# Fitting a helical minibinder to a Nitrosomonas YfiR family protein

The site on this YfiR family protein from Nitrosomonas poses a mixed chemical problem. Its helices expose leucine and aromatic side chains, while nearby loops and strands carry charges of both signs. A binder has to cover the greasy surface and still get along with its polar surroundings.

Target sequence: MPLAKLYLLLFWVILSYSPHARAGELDEYTLKTAFLYNFAVYTTWPDTDASTFNLCIYGNDPFGKNLDLLMQKKRIGDRTITIHRTNNIDRLDSCQLVFISRSSIDNLKDVIYTLQDKPALIVADSPGAIQQGIALNMEVKDERITFEANLIVVRKAGLNLSSQLLRFATSVLQ

Starting binder, 81 residues: MKKAKKIKKKLKKKFKNPNDIKKVEKMAKIFEDAEKKHKKKKMTANELLRDAIDSIFDKGDGSLTFEFLFELYKFIKELKK

Predicted complex (target, then binder):
Amino acid sequence: MPLAKLYLLLFWVILSYSPHARAGELDEYTLKTAFLYNFAVYTTWPDTDASTFNLCIYGNDPFGKNLDLLMQKKRIGDRTITIHRTNNIDRLDSCQLVFISRSSIDNLKDVIYTLQDKPALIVADSPGAIQQGIALNMEVKDERITFEANLIVVRKAGLNLSSQLLRFATSVLQ
Amino acid sequence: MKKAKKIKKKLKKKFKNPNDIKKVEKMAKIFEDAEKKHKKKKMTANELLRDAIDSIFDKGDGSLTFEFLFELYKFIKELKK
């Protein structure tokens, strides 16, 4: 085995041990999990007999285990929060909060059509999505997480957002 | 506790309403606890953030939660510097 191939193998091993940004960099999706929870707390859904609040991630999951850890003992009203991750649009039918990942934002029109008669809060963090039918859109601006709200979309879904939430929005379409 | 005291002073100046002062005191304790845990070097920055968020959810009412989340994120980022 030539020495050059041995050096390439050692280089590959060293790259596998490269430090992740974990030690000096905060995961923005841990903070965005807190935003999702508060979005749910400050939204009013129509009455239902359901015992669960289905929080659904549509597309590639950027939240990871911290979503599950932060939500596992939380409730929205009397409903236990359950986390569902799917790429299948038909599974969104039972969701109360749908987060559309950036990997699937191009499917937004189909998601809106699927959910059009259901009281579902559609949330994203994709630039420009608030004009395309997203109810709440998170943004990172100046190293801060902020959000936009579209009350036209919220009211059309039969939902209501508390003024306590709306005062923190950077823009409110109404 | 130098950084947690700075944030407590900042929040007290921003929220002078009597009902808000009690909420600020509760939240300031969360920042103090995070700084203590950081000095003990037992938790990563993301673990500190998650632990503090869980405490905010358990102790918070809704009226100040986003402001605390904004300050918490900055605070933990500053602890790692």
């Amino acid at each position: 085995m030539p020495l050059a191939k041995l050096y390439l193998l050692l280089f590959w091993v060293i790259l596998s041990y490269s430090p992740h940004a974990r030690a000096g960099e905060l995961d923005e999706y841990t903070l965005k999990t807190a935003f999702l929870y508060n979005f749910a707390v400050y939204t009013t859904w129509p009455d239902t007999d359901a015992s669960t609040f289905n929080l659904c991630i549509y597309g590639n999951d950027p939240f990871g285990k911290n979503l599950d850890l932060l939500m596992q003992k939380k409730r929205i009203g009397d409903r236990t929060i359950t986390i569902h991750r799917t790429n299948n649009i038909d599974r969104l039918d039972s969701c109360q909060l749908v987060f559309i990942s950036r990997s699937s934002i191009d499917n937004l029109k189909d998601v809106i059509y699927t959910l059009q008669d259901k009281p579902a809060l559609i949330v994203a963090d994709s630039p420009g999505a608030i004009q395309q039918g997203i109810a709440l859109n998170m943004e990172v601006k100046d190293e801060r997480i902020t959000f936009e709200a579209n009350l036209i979309v919220v009211r059309k879904a039969g939902l209501n957002l508390s003024s306590q939430l709306l005062r923190f929005a950077t823009s409110v379409l109404q | 506790m130098k950084k947690a005291k700075k944030i407590k002073k900042k929040l007290k100046k921003k929220f002078k309403n009597p009902n808000d002062i009690k909420k600020v005191e509760k939240m300031a304790k969360i920042f103090e606890d995070a700084e203590k845990k950081h000095k003990k070097k037992k938790m990563t920055a993301n673990e500190l953030l998650r632990d503090a968020i869980d405490s905010i959810f358990d102790k918070g009412d809704g009226s100040l939660t986003f402001e605390f989340l904004f300050e918490l994120y900055k605070f933990i980022k500053e602890l790692k510097k």

All structures and effects on binding described here are computed, and none has been tested by experiment. The binder meets the target mainly through helices 3 and 4. Edits always refer to the binder, and each variant is built on, and compared with, the best design so far.

## Helix 4 and the charged rim

The K74E variant is predicted to keep about the same affinity. The binder's K74, on helix 4, has no lasting contact, and glutamate only grazes the target's E143 and R144. Such a loose approach to opposite charges probably offers little net gain. The edit is not kept.

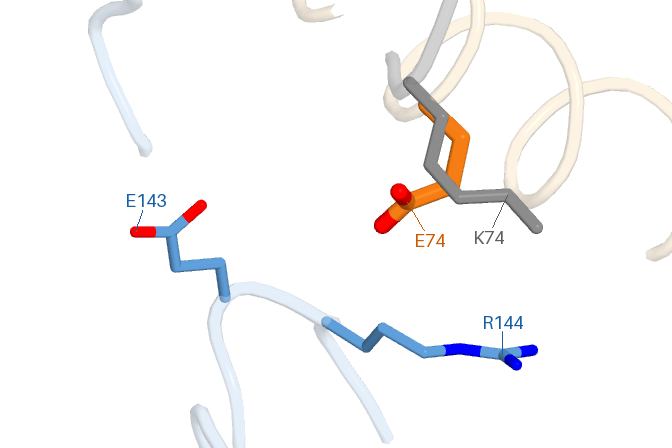
K74E near the target's E143 and R144, with the old side chain in gray, the new one in orange and target residues in blue. The close-ups each come from a single predicted structure, whose polar contacts are dashed; the text follows the consensus of the predictions, so the two can differ.

L64R+E67A+Y73A, all on helix 4, makes predicted binding weaker. Arginine at the previously idle position 64 brings positive charge near the target's R167. A67 settles against the target's F168, but A73 keeps only the tyrosine's contact with L31 and loses L26, as does the binder's I76. Repulsion and lost packing are both plausible costs, and the set is dropped.

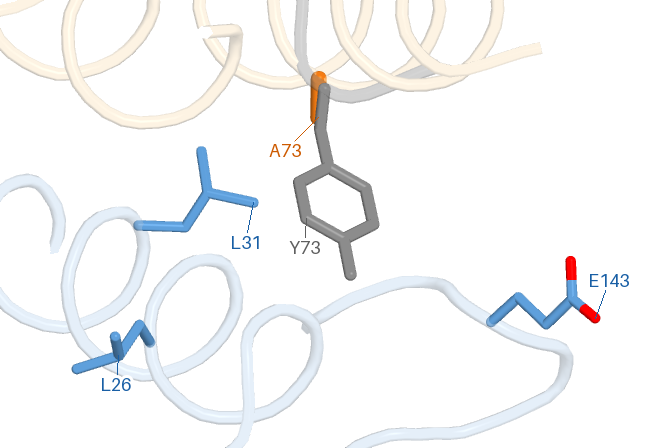
Y73A with the target's L26, L31 and E143.

## Helix 3 and the leucine patch

Swap in R50L and the binder is expected to bind much like the best design so far. R50, on helix 3, hydrogen-bonds to the target's N66 and lies across its L69 and L70. Leucine gives up the hydrogen bond but covers both leucines, suggesting that nonpolar contact can suffice here. With no clear gain, arginine stays.

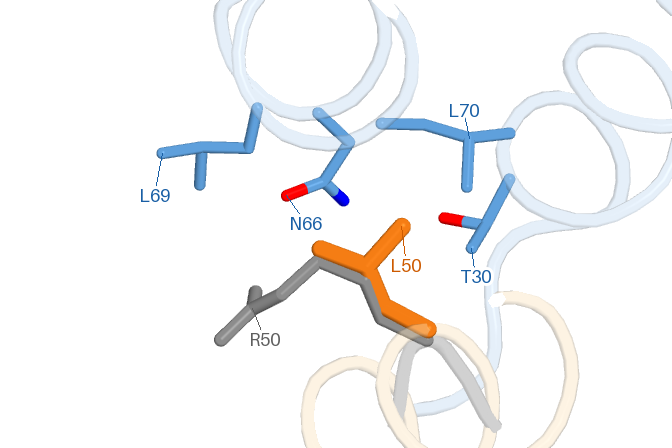
R50L with the target's T30, N66, L69 and L70.

With R50G, the binder is modelled to hold the target far less firmly. Glycine hardly reaches the target's L70, and the binder's N46 loses its hold on the target's L26 and D27. Since leucine is tolerated, the likely problem is lost bulk, perhaps compounded by glycine's tendency to loosen helices. The edit is discarded.

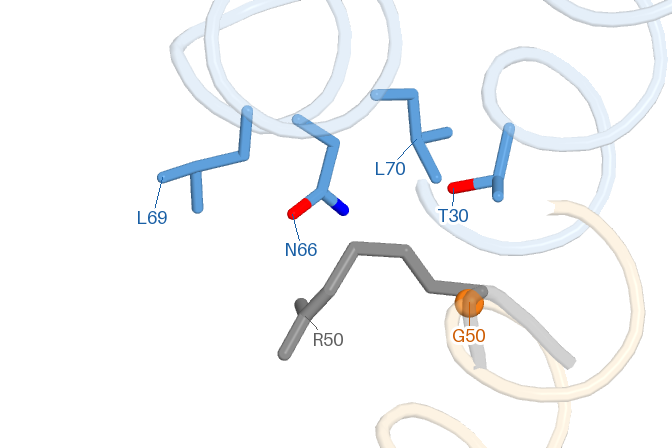
R50G with the target's T30, N66, L69 and L70.

## The central helical face and its margins

The L64Y variant shows essentially unchanged predicted affinity. Neither side chain at this early helix 4 position makes steady contact, although the neighboring T65 now rests against the target's N38. A ring with no partner apparently adds little, and it is not retained.

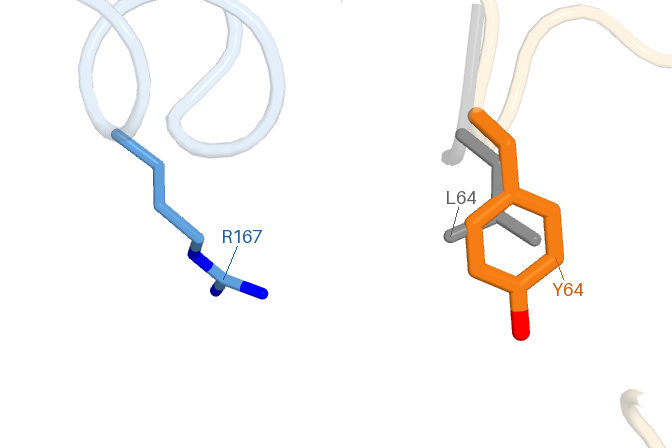
L64Y with the target's R167.

D58Y+L69F+Y73I makes predicted binding far weaker. Originally, D58 on helix 3 forms a salt bridge with the target's K74, while on helix 4, L69 meets the target's L31 and A34, and Y73 its L26 and L31. The variant cannot be placed reliably on the target, so there are no new contacts to interpret and no single edit to blame. All three are dropped.

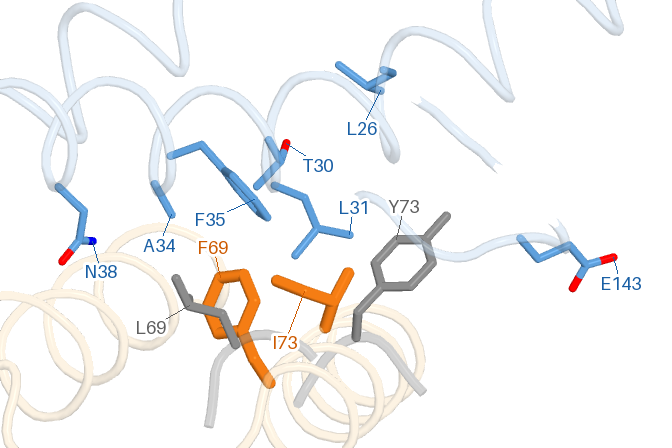
L69F and Y73I with target residues including L26, L31, A34 and F35.

Swap in F57G+L69W and the result is a weaker predicted binder. Glycine removes the helix 3 ring that covers the target's A34, Y37 and K74. Tryptophan extends position 69's reach to the target's F35 and N38, but the binder's F70 loses F35. The added bulk may crowd its neighbor or fail to make up for the missing phenylalanine. Neither edit is kept.

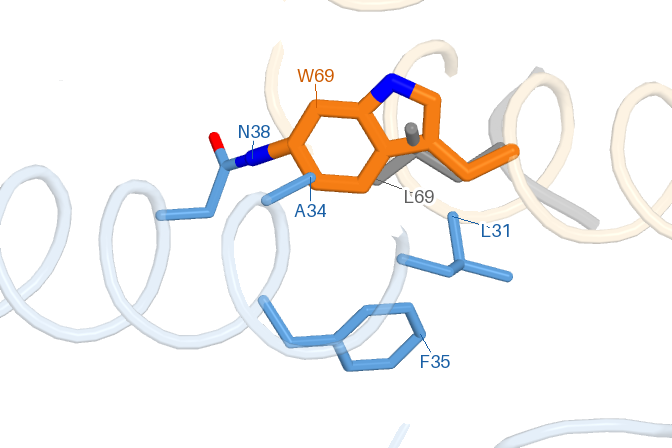
L69W with the target's L31, A34, F35 and N38.

With A45V, the binder is expected to hold the target about as firmly. Alanine on helix 3 just brushes the target's L26, and valine makes fuller contact. The binder's N46, Y73 and I76 already surround that leucine, which may leave little to gain. Alanine stays.

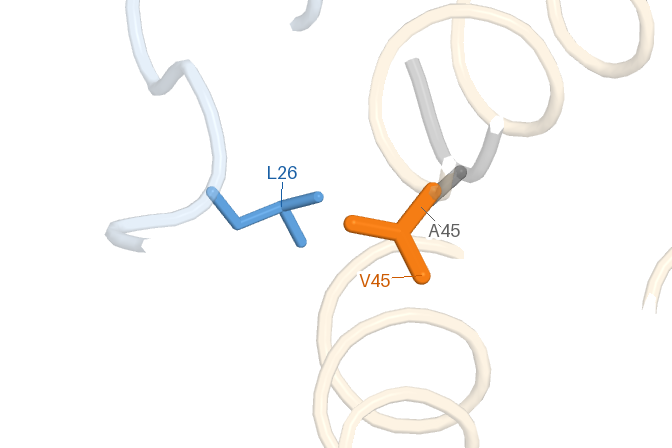
A45V with the target's L26.

## The polar edges of helices 3 and 4

The D54I+L64I+T65V variant gains predicted affinity. On helix 3, position 54 trades a salt bridge with the target's K74 for nonpolar contact with its L70. On helix 4, I64 remains out of contact and V65, like threonine, only skims the target's N38. Nearby, the binder's S63 gains a backbone hydrogen bond to the target's Y42 and contact with Q164.

Exposed salt bridges compete with water, so covering a leucine could be the better bargain, but these edits are not tested separately. All three enter the best design so far.

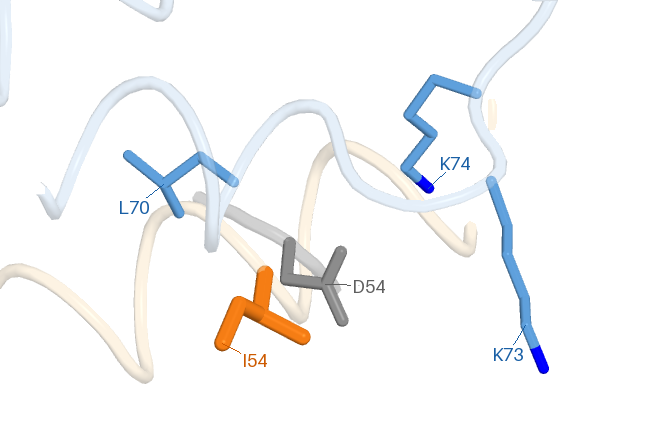
D54I with the target's L70, K73 and K74.

K80M makes predicted binding stronger. K80, at the end of helix 4, forms a salt bridge with the target's D27, whereas methionine has no steady partner. Elsewhere, the binder's Y73 gains a hydrogen bond to the backbone of the target's L26, and K77 a salt bridge with its E143. Releasing the helix end may let it seat better, though methionine's own contacts explain nothing. The edit is carried forward.

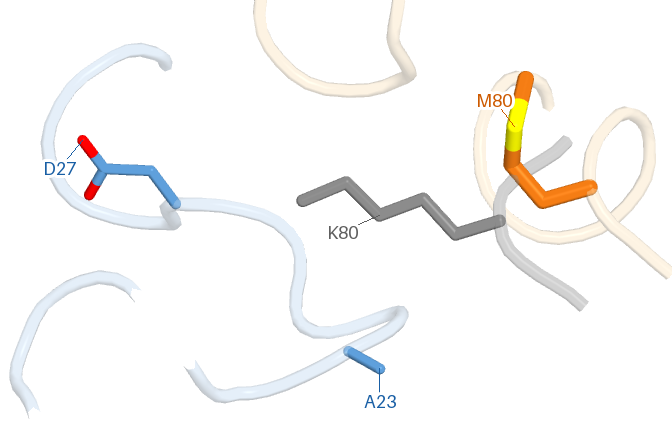
K80M with the target's A23 and D27.

## The aromatic pocket and the start of helix 4

Swap in R50K+F66L+K74E and the binder ends up with lower predicted affinity. F66, on helix 4, sits among the target's F35, N38, Y42, F147, L165 and F168. The smaller leucine loses F35 and F147, and the binder's S63 lets go of the target's Y42 and Q164. K50 touches the target's N66 but lacks arginine's hydrogen bond and its contact with L69. E74 does gain a salt bridge with the target's R144. An underfilled pocket is a reasonable suspect, without proof, and the set is dropped.

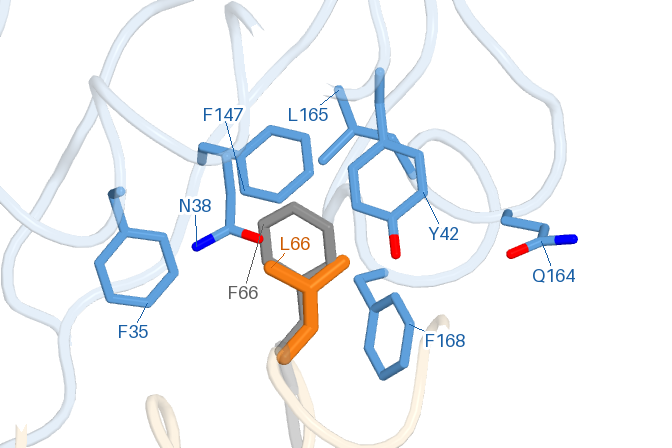
F66L with the target's F35, N38, Y42, F147, Q164, L165 and F168.

With S63R+F66W+Y73Q, the binder is predicted to hold the target far less firmly. These helix 4 edits replace a serine hydrogen-bonded to the target's Y42 and Q164, the phenylalanine in the pocket, and the tyrosine against the target's L26 and L31. No trustworthy bound arrangement emerges. Crowding by arginine or tryptophan is conceivable, as is the cost of losing the tyrosine ring. None is kept.

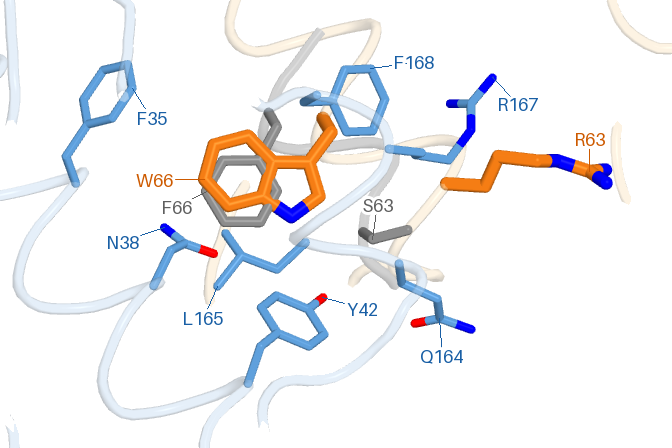
F66W and S63R with target residues including F35, Y42, Q164, R167 and F168.

The V65I variant loses predicted affinity. Both side chains, near the start of helix 4, make only glancing contact with the target's N38, so the contacts do not account for the loss. Valine stays.

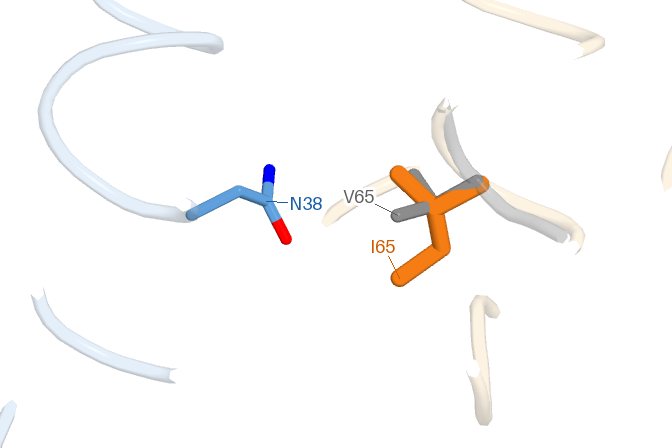
V65I with the target's N38.

## Across the two binding helices

I54L+F57V, both on helix 3, makes predicted binding weaker. L54 adds the target's L69 to its contact with L70, while the binder's I53 loses L70. V57 reaches the same target residues as phenylalanine: A34, Y37, L70 and K74. Having the same neighbors does not mean burying the same area, and valine probably covers less, though either edit could be responsible. Both are dropped.

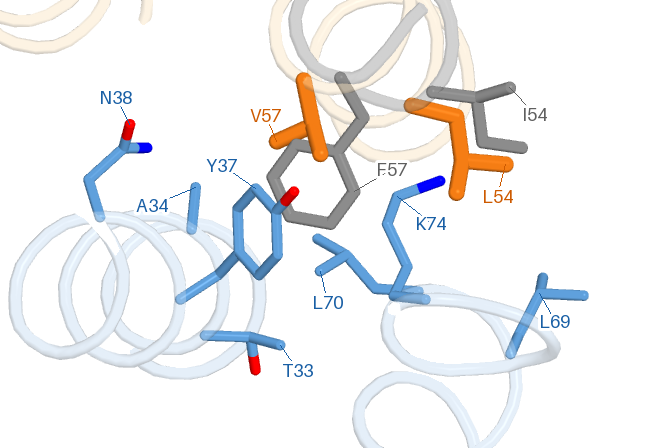
F57V and I54L with target residues including A34, Y37, L69, L70 and K74.

Swap in L49Q+F70L+Y73Q and the binder is expected to bind far more weakly. On helix 3, Q49 exchanges packing against the target's L26 and T30 for a hydrogen bond to the D27 backbone. On helix 4, L70 retains the target's F168 but loses F35, R144 and F147. Q73 keeps the target's L31 but leaves L26, turning toward R144 and hydrogen-bonding to the I145 backbone. The new hydrogen bonds seem poor payment for so much lost nonpolar contact, and the set is discarded.

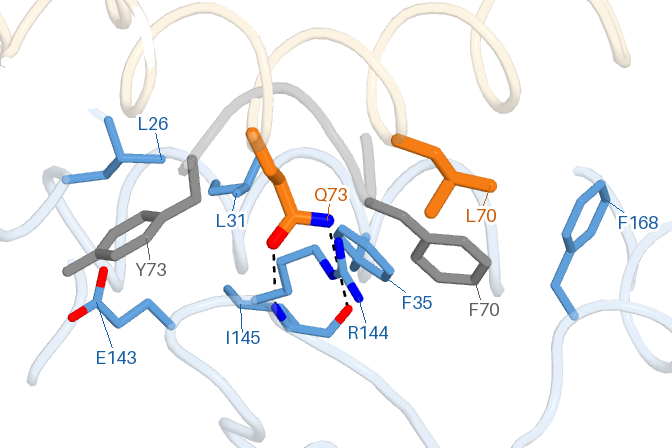
Y73Q and F70L with target residues including L26, L31, F35, I145 and F168.

With K41G+F70K, the binder is predicted to hold the target more firmly. Position 41, in a loop, contacts the target neither before nor after. K70 leaves the target's F35, F147 and F168 to lie along its R144 and T146. Meanwhile, the binder's F15 reaches the target's F168, and S63 hydrogen-bonds to the Q164 backbone.

Lysine's long, flexible chain may suit this polar strand, or glycine may ease the loop. The gain cannot be assigned to either, and it comes despite the binder's K10 nearing the like-charged R144 of the target. Both edits are carried forward.

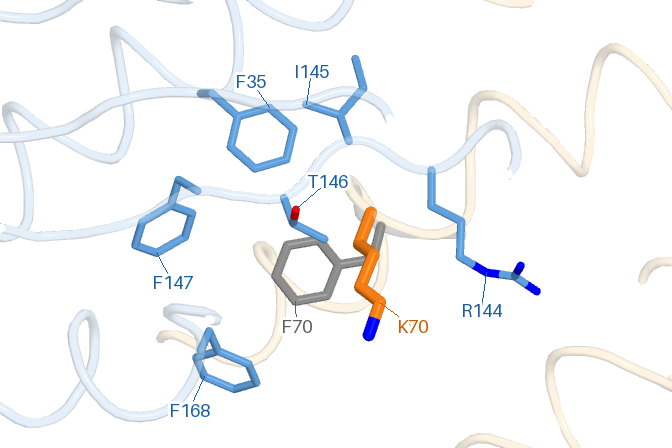
F70K with the target's F35, R144, I145, T146, F147 and F168.

The F57T+L69M variant loses predicted affinity. Threonine on helix 3 keeps the target's Y37, L70 and K74 but no longer reaches A34, and the binder's I53 and I54 also shed contacts. Methionine on helix 4 adds the target's N38 to the leucine's partners, L31, A34 and F35. Losing the ring at 57 again looks costly, although it is never removed alone. Neither edit is kept.

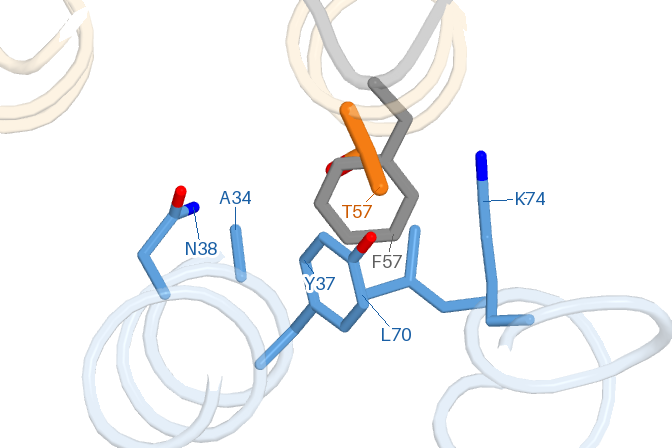
F57T with the target's A34, Y37, N38, L70 and K74.

## What this target wants

The best design overall carries K41G+D54I+L64I+T65V+F70K+K80M. It is predicted to bind far better than the starting design, with a confidently modelled interface.

Final binder: MKKAKKIKKKLKKKFKNPNDIKKVEKMAKIFEDAEKKHKKGKMTANELLRDAIISIFDKGDGSIVFEFLKELYKFIKELMK

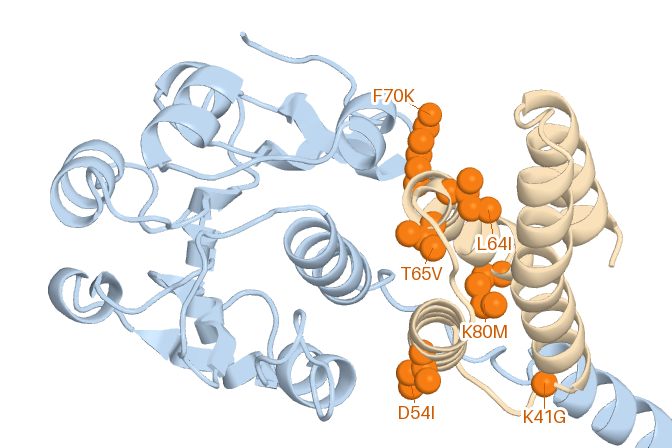
The final complex, with the target in pale blue, the binder in pale orange and side chains that differ from the start as orange spheres.

The predictions favor a well-fitted nonpolar core. On helix 3, L49, I53 and I54 cover target residues running from L26 through A34, along with L70, and F57 lays a ring against the target's A34 and Y37. On helix 4, F66 fills the aromatic pocket, L69 meets the target's L31, A34 and F35, and Y73 combines packing with a hydrogen bond to the target's L26 backbone. Every variant replacing F57, F66, L69 or Y73 fares worse, though always with other edits present.

Around that core, the models favor keeping the binder's N46, G62 and S63, which hydrogen-bond to the target's D27, Y42 and Q164, and its E71 and K77, which pair with the target's R144 and E143. Binder position 70 can be lysine, position 65 prefers valine to isoleucine, and position 80 does better with methionine than with a salt-bridging lysine. The predictions argue against glycine at 50, where arginine or leucine serves, against shrinking the rings at 57, 66 and 73, and against trading core packing for polar contacts.